Mutating a minibinder against the ATP synthase epsilon chain

The target is the ATP synthase epsilon chain from Gammaproteobacteria.

Target sequence: MSLELTIVSTERSIYKGQVSAVFAVGREGGFEIRPGHSHFLTCIETGHIYYDEVGKKQRQGLFVQGGLLEATPTSVIAVLDTAILTSEIDEEKEKEAILKATAALKHSGKINYSAALSELKESTTKLAILKELMQRRKH

Starting binder: SDDEIKKILAEIREGIGLIEKLLKAVSGDKSELAKVMRGGLKRVKKEYEELAEEFEEEADEDDEDDD

This is the structural model for those sequences.
């Protein structure tokens, strides 16, 4: 009973491993993903992602400032704008990570992915609004 | 209103087009990032097409009145 969790940013791979649960914050609040969860795609809001690694007792976490998450019954993939590992909360390391991420986003390929991620998040939000409007139209 | 729905549908279609253009520029990339982004585009397109078709069908339902 495990999920393959892959966490990437537009710049680098952050984590890949087997986990028993993933917790994240979406538009409507926190949610948890376990093995066997139906397939879905959603935006991640500012907050924490936590995950329980198989074979470890300590819950791992990272702070994120938005992204996109896709889940299947056996996997979770998160694409993040900016991520700071909880264990990396150090003022000097945070400044370096921000500078590095900013410079890397100006590379041509990463700029395209960053723009595409922004558009995907907007379209996902507009689809949710559209579904609500069409439901109200039927009444 | 129907005008609001039409506007949002057009905005989503424009967004899909932009995403397609941006991802075409990196079409040779086989990374996990590229795979997730293409998957996200596919999901958005599917949901858009379903809602657009539903909207058109509902707009046609009011053309049959008793005279």
């Amino acid at each position: 009973m495990s999920l393959e969790l892959t966490i990437v940013s537009t710049e680098r791979s952050i984590y890949k491993g087997q986990v028993s649960a993933v917790f994240a914050v979406g538009r409507e609040g926190g949610f948890e993903i376990r093995p066997g969860h139906s397939h879905f795609l959603t935006c991640i809001e500012t907050g924490h992602i936590y995950y329980d690694e198989v074979g470890k007792k300590q819950r791992q976490g990272l702070f994120v400032q938005g992204g996109l998450l896709e889940a299947t019954p056996t996997s979770v993939i998160a694409v993040l704008d900016t991520a700071i590992l909880t264990s990396e909360i150090d003022e000097e390391k945070e400044k370096e990570a921000i500078l590095k991420a900013t410079a890397a986003l100006k590379h041509s390929g990463k700029i395209n992915y960053s723009a595409a991620l922004s558009e995907l998040k907007e379209s996902t939000t507009k689809l949710a609004i559209l579904k609500e409007l069409m439901q109200r139209r039927k009444h | 209103s129907d005008d609001e729905i039409k506007k949002i549908l057009a905005e989503i279609r424009e967004g899909i087009g932009l995403i397609e253009k941006l991802l075409k520029a990196v079409s040779g990339d086989k990374s996990e990032l590229a795979k997730v982004m293409r998957g996200g585009l596919k999901r958005v397109k599917k949901e858009y097409e379903e809602l657009a078709e539903e909207f058109e069908e509902e707009a046609d339902e009011d053309d049959e009145d008793d005279d």

Every structure described here, and every gain, loss or tie in binding, is a computational estimate rather than a measurement.

1. Introducing D29Y/E58Q into the starting binder, our first baseline, sharply decreases its predicted affinity. D29, in the loop between the binder's two helices, hydrogen-bonds to target Y113, while E58 in helix 2 forms a salt bridge with target R137. The variant cannot be placed reliably on the target, so either lost carboxylate could be responsible.

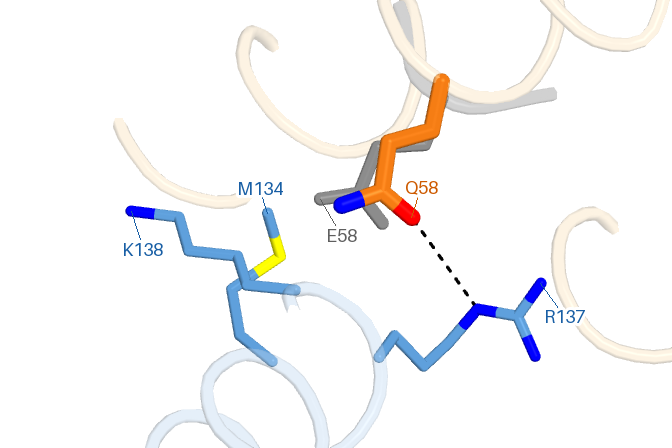
E58Q near target M134, R137 and K138, with the old side chain in gray, the new one in orange and target residues in blue. Here and below, any dashes link polar atoms that lie close in one sampled model; the text follows the consensus of the predictions, so the two can differ.

2. For L23Q/V36I, the predicted binding outlook is negative. In the baseline, L23 of helix 1 lies against target Y113 and A116, and V36 of helix 2 rests on the target's strand residues I77 and V79. A polar amide or an extra methyl group might suit these nonpolar patches poorly, but no dependable pose emerges to test either idea.

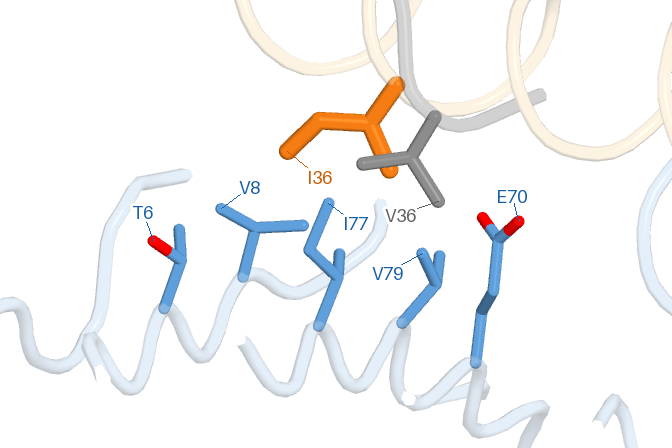
V36I beside target V8, I77 and V79.

3. Following A34G/G40L, the binder is predicted to bind more strongly, and this becomes the baseline. Both positions are in helix 2. G40 only grazes target L120, whereas leucine reaches L68, E70 and V79 on the target's strands. G34 gives up most of alanine's contact with target Y113. Filling vacant space with leucine is the likelier source of the gain, though the mutations are not tested separately.

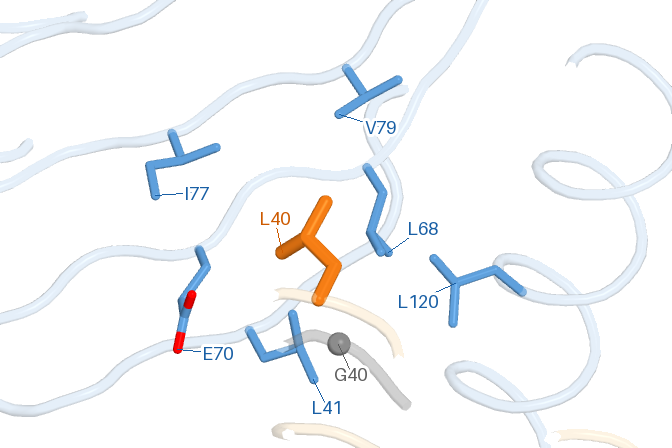
G40L among target L68, E70, V79 and L120.

4. The L18T/M37F/F55D variant is expected to bind better, and all three mutations are carried forward. In helix 2, F37 keeps methionine's contacts with target V79, Y113, A116 and L120 and adds L117, suggesting that the ring fills this hydrophobic pocket more fully. Binder position 55 trades packing against target M134 for a salt bridge with R137, while T18 in helix 1 still touches target E119. Any of the three could contribute.

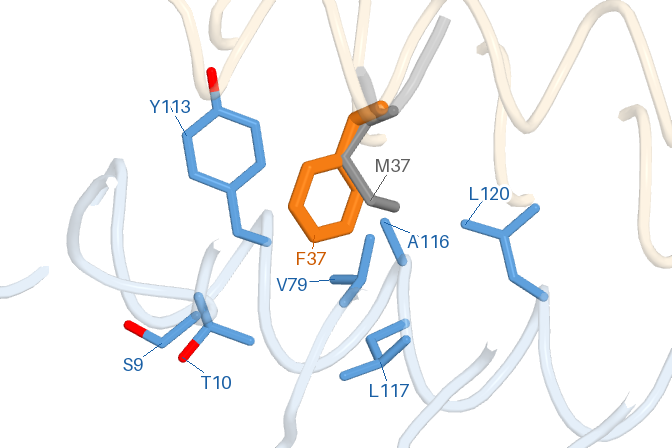
M37F surrounded by target V79, Y113, A116, L117 and L120.

5. Introducing I8Q/L51I lowers the predicted affinity. From helix 1, I8 contacts target K126 and L130; from helix 2, L51 contacts target L130, K131 and M134. Neither replacement holds a steady contact, and the binder sits differently. Disturbing the nonpolar cover that both helices give target L130 is a plausible cause.

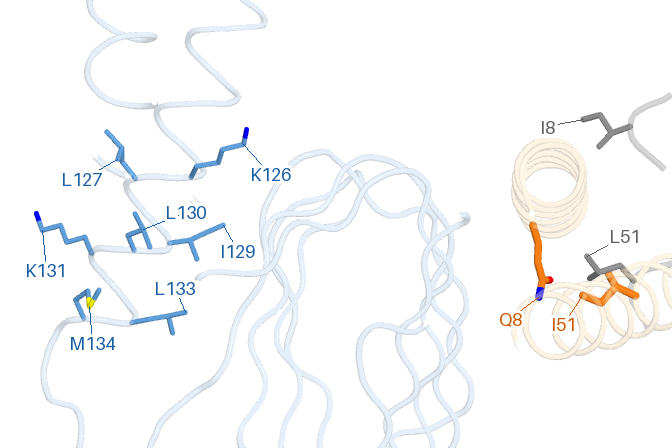
L51I and I8Q near target K126, L130, K131 and M134.

6. The computed outlook for D2Y/L9E is weaker binding. Helix 1 loses both the salt bridge from D2 to target R137 and the packing of L9 against target L130, and neither new residue finds a lasting partner. Binder I5 also lets go of target L130, L133 and M134. New contacts from binder E11 and E14 to target K126 apparently do not compensate.

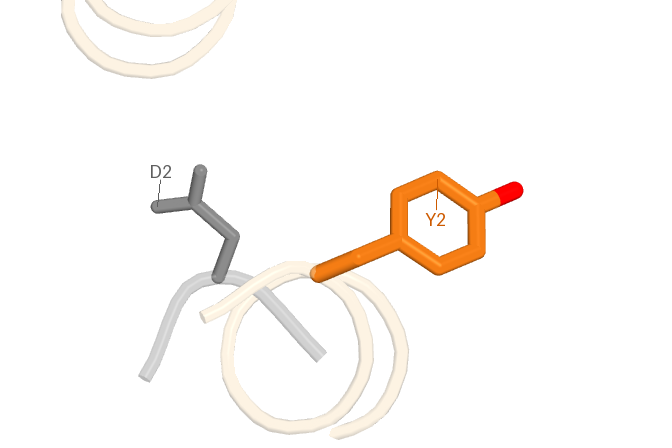
D2Y, with the old binder laid onto the new pose and no target residue close enough to draw.

7. Following I19V/A59L, the binder is predicted to bind about as strongly as before, so the baseline stands. The smaller valine in helix 1 retains isoleucine's contacts with target E119 and L120 and also meets A116. A59, late in helix 2, merely brushes target R137, and leucine makes no persistent contact there. A conservative swap paired with a peripheral one would account for the tie.

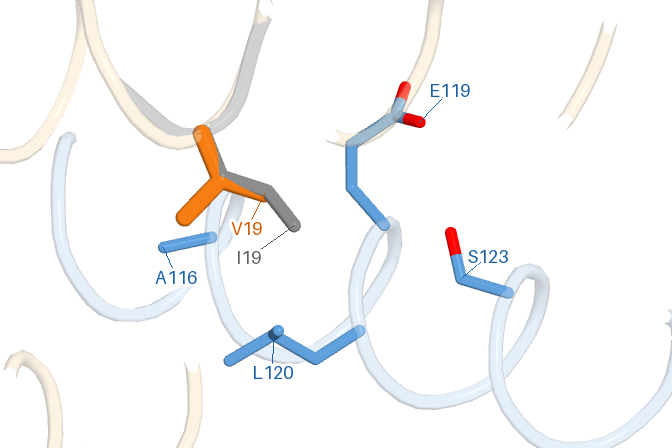
I19V beside target A116, E119, L120 and S123.

8. The V26T/G39T variant binds better in the prediction and becomes the baseline. Near the end of helix 1, T26 stays against target Y113 and touches I111 where valine touched N112. In helix 2, T39 reaches target I77 from a position that had no steady contact, and nearby binder R43 gains packing against target L41. Broader coverage of the target's strands may explain the gain, although T26 could share the credit.

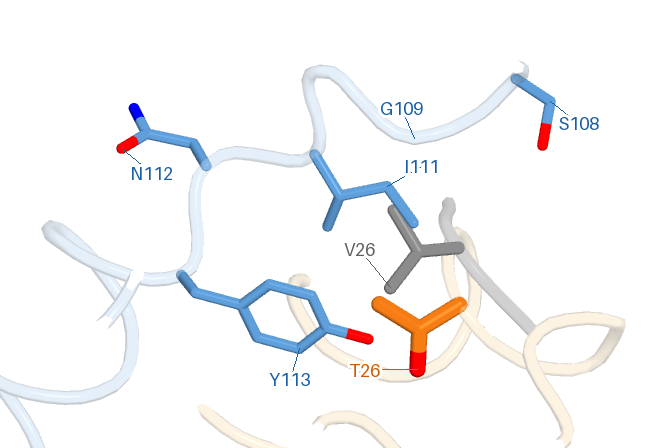
V26T near target I111, N112 and Y113.

9. Introducing I8D/G15S/D60A decreases the computed affinity. Binder D8 still touches target L130 but loses isoleucine's contact with K126. In helix 1, S15 hydrogen-bonds to target E119 and S123, which glycine only skimmed, while binder position 60 has no stable contact either way. The cost may come from putting a carboxylate against a leucine, and the extra hydrogen bonds do not rescue the variant.

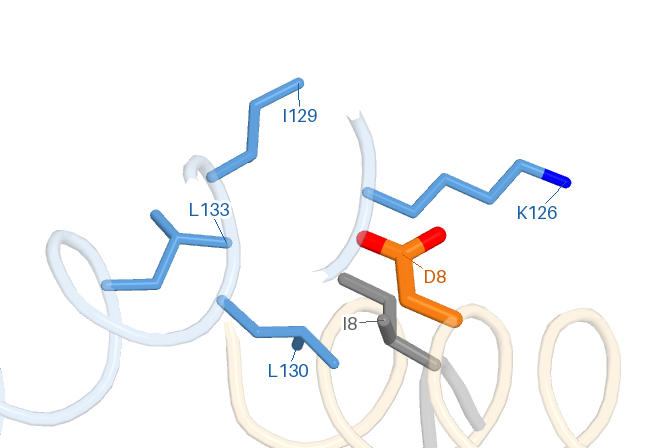
I8D beside target K126, I129, L130 and L133.

10. For I12E/T18V/D29A, the predicted outlook is strongly negative. The binder adopts another pose: position 12 leaves target K126 and L127 and just grazes target L41, while position 18 moves from target E119 to G67. Binder A29 cannot make aspartate's side-chain hydrogen bond to target Y113. That loss, or a charge on the packing face of helix 1, could drive the rearrangement.

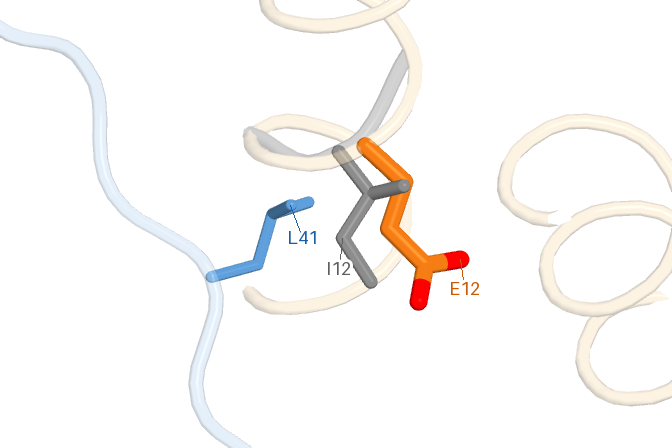
I12E near target L41, with the old binder laid onto the new pose.

11. Following L33A/D55N, the binder is expected to bind much more weakly. L33, early in helix 2, spans target V8, T10, E11 and Y113, whereas alanine touches only target R12 and Y113. Binder N55 keeps a hydrogen bond to target R137 but loses the charge pairing. Reduced hydrophobic burial at position 33 is an appealing explanation, though its effect is not isolated.

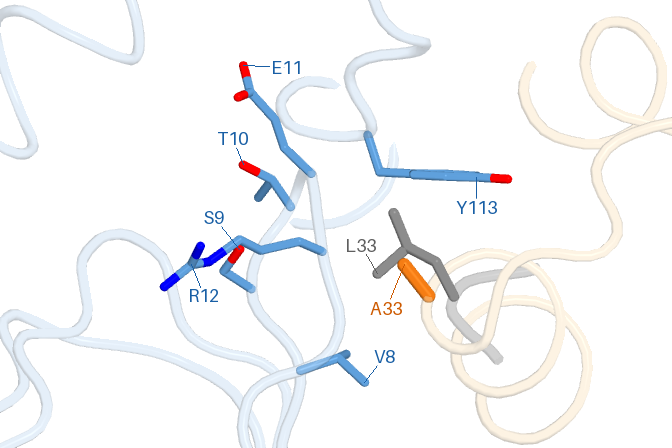
L33A among target V8, T10, E11, R12 and Y113.

12. The I16K/E58F variant is predicted to bind far worse. In the baseline, I16 of helix 1 has only a glancing contact with target S123, while binder E58 pairs with both R137 and K138 of the target. The variant yields no trustworthy pose. Phenylalanine cannot form those salt bridges, and lysine may be awkward at a formerly hydrophobic position, but both explanations are inferences.

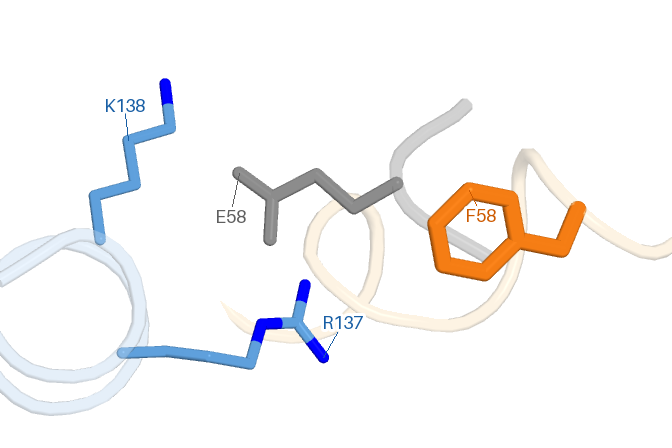
E58F near target R137 and K138, with the variant laid onto the earlier design's pose.

13. Introducing L9V/I12V/R43Y greatly reduces the modelled affinity. The two valines lose the contacts that helix 1 made from these positions to target K126, L127 and L130. In helix 2, Y43 still lies against target H39 and L41, but lacks arginine's hydrogen bond to H39 and its salt bridge with target E70. Both helices give up interactions, so the loss cannot be pinned on one mutation.

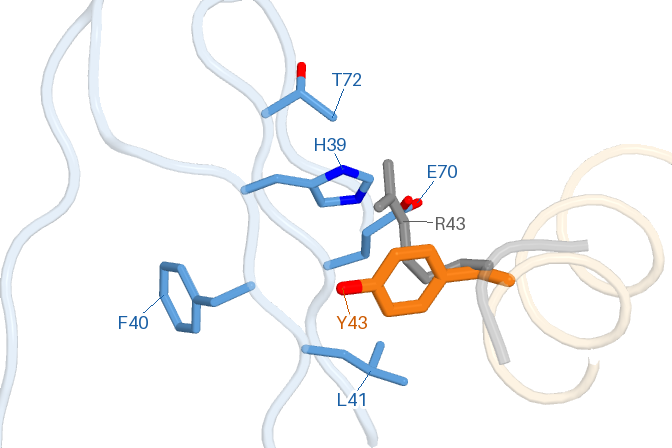
R43Y beside target H39, L41 and E70.

14. The predicted outlook for I12T/D55F is roughly neutral, and neither mutation is kept. Binder T12 holds target L127 but loses K126. Binder F55 exchanges the salt bridge for packing against target M134 and R137, while binder D62 picks up a salt bridge to that arginine. Unless opposing effects cancel, neither isoleucine at 12 nor aspartate at 55 looks indispensable.

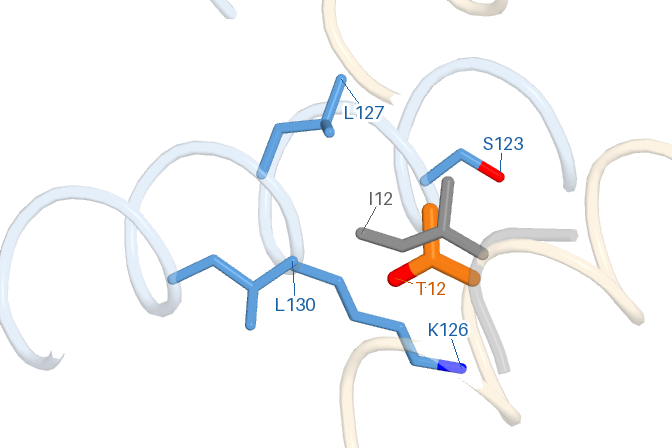
I12T near target S123, K126, L127 and L130.

15. Following D29E/F37K, the binder is predicted to bind far more weakly. There is no reliable pose from which to read new contacts. In the baseline, binder F37 sits among target V79, Y113, A116, L117 and L120, where burying a lysine should be costly. E29 keeps the loop's charge, but its extra length may upset the hydrogen bond to target Y113.

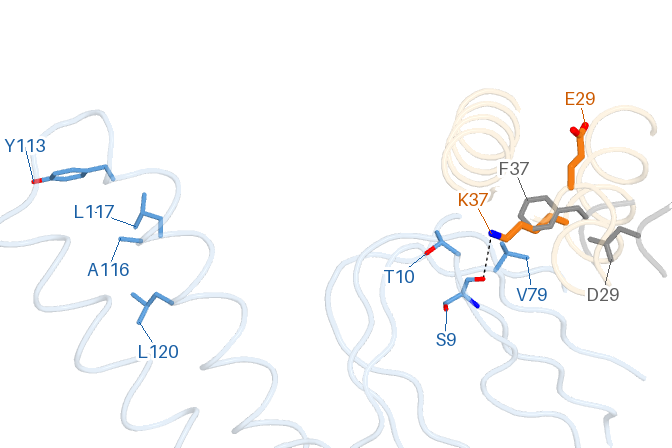
F37K and D29E with target V79, Y113, A116, L117 and L120.

16. The I12V/L23Y variant is expected to bind worse. Binder V12 keeps target K126 but loses L127, and Y23 fails to maintain leucine's packing against target Y113 and A116. Neighbouring binder residues I19 and L22 lose target L120 and A115, respectively. The ring may be too bulky to let helix 1 seat closely, though V12 may contribute too.

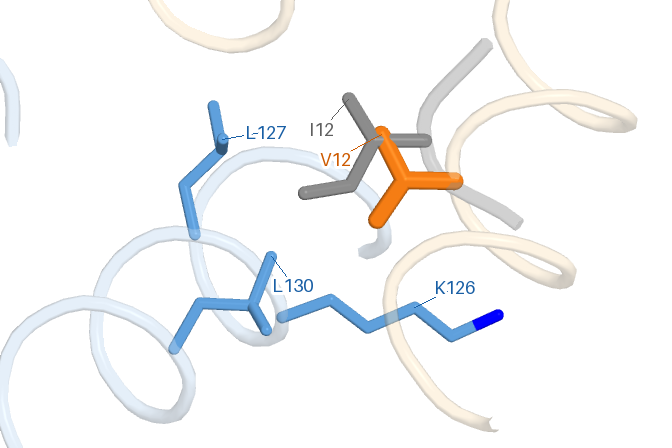
I12V beside target K126, L127 and L130.

The best design is variant 8, which carries L18T/V26T/A34G/M37F/G39T/G40L/F55D and is predicted to bind far better than the starting binder.

Final binder: SDDEIKKILAEIREGIGTIEKLLKATSGDKSELGKVFRTLLKRVKKEYEELAEEDEEEADEDDEDDD

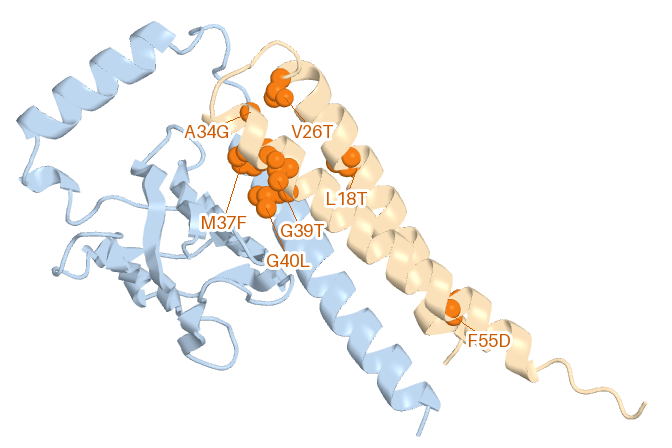
The whole final complex, with the target in pale blue, the binder in pale orange and side chains that differ from the start as orange spheres.

Because every variant combines mutations, the preferences of individual positions remain inferences. The predictions favor a hydrophobic centre on binder helix 2 that covers both the target's strands and its helical surface from Y113 to L120. That means leucine at 33 and 40, a large nonpolar residue such as phenylalanine at 37, and the smaller V36 and T39 against target I77. Further along the target's helix, they favor aliphatic side chains at binder positions 5, 8, 9 and 51 around target L130, with binder L23 holding the other end at target Y113 and A116.

Around this packing, the predictions favor matched polar partners: binder D29 for target Y113, binder R43 for target H39 and E70, and binder E58 for target R137 and K138. The binder appears to have some latitude for valine at 19, and for threonine at 12 together with phenylalanine at 55. The changes to avoid are those seen in variants with weaker predicted binding: charges at binder packing positions 8, 9, 12 and 37, a truncated L33, glutamine or tyrosine at 23, and replacement of those polar partners.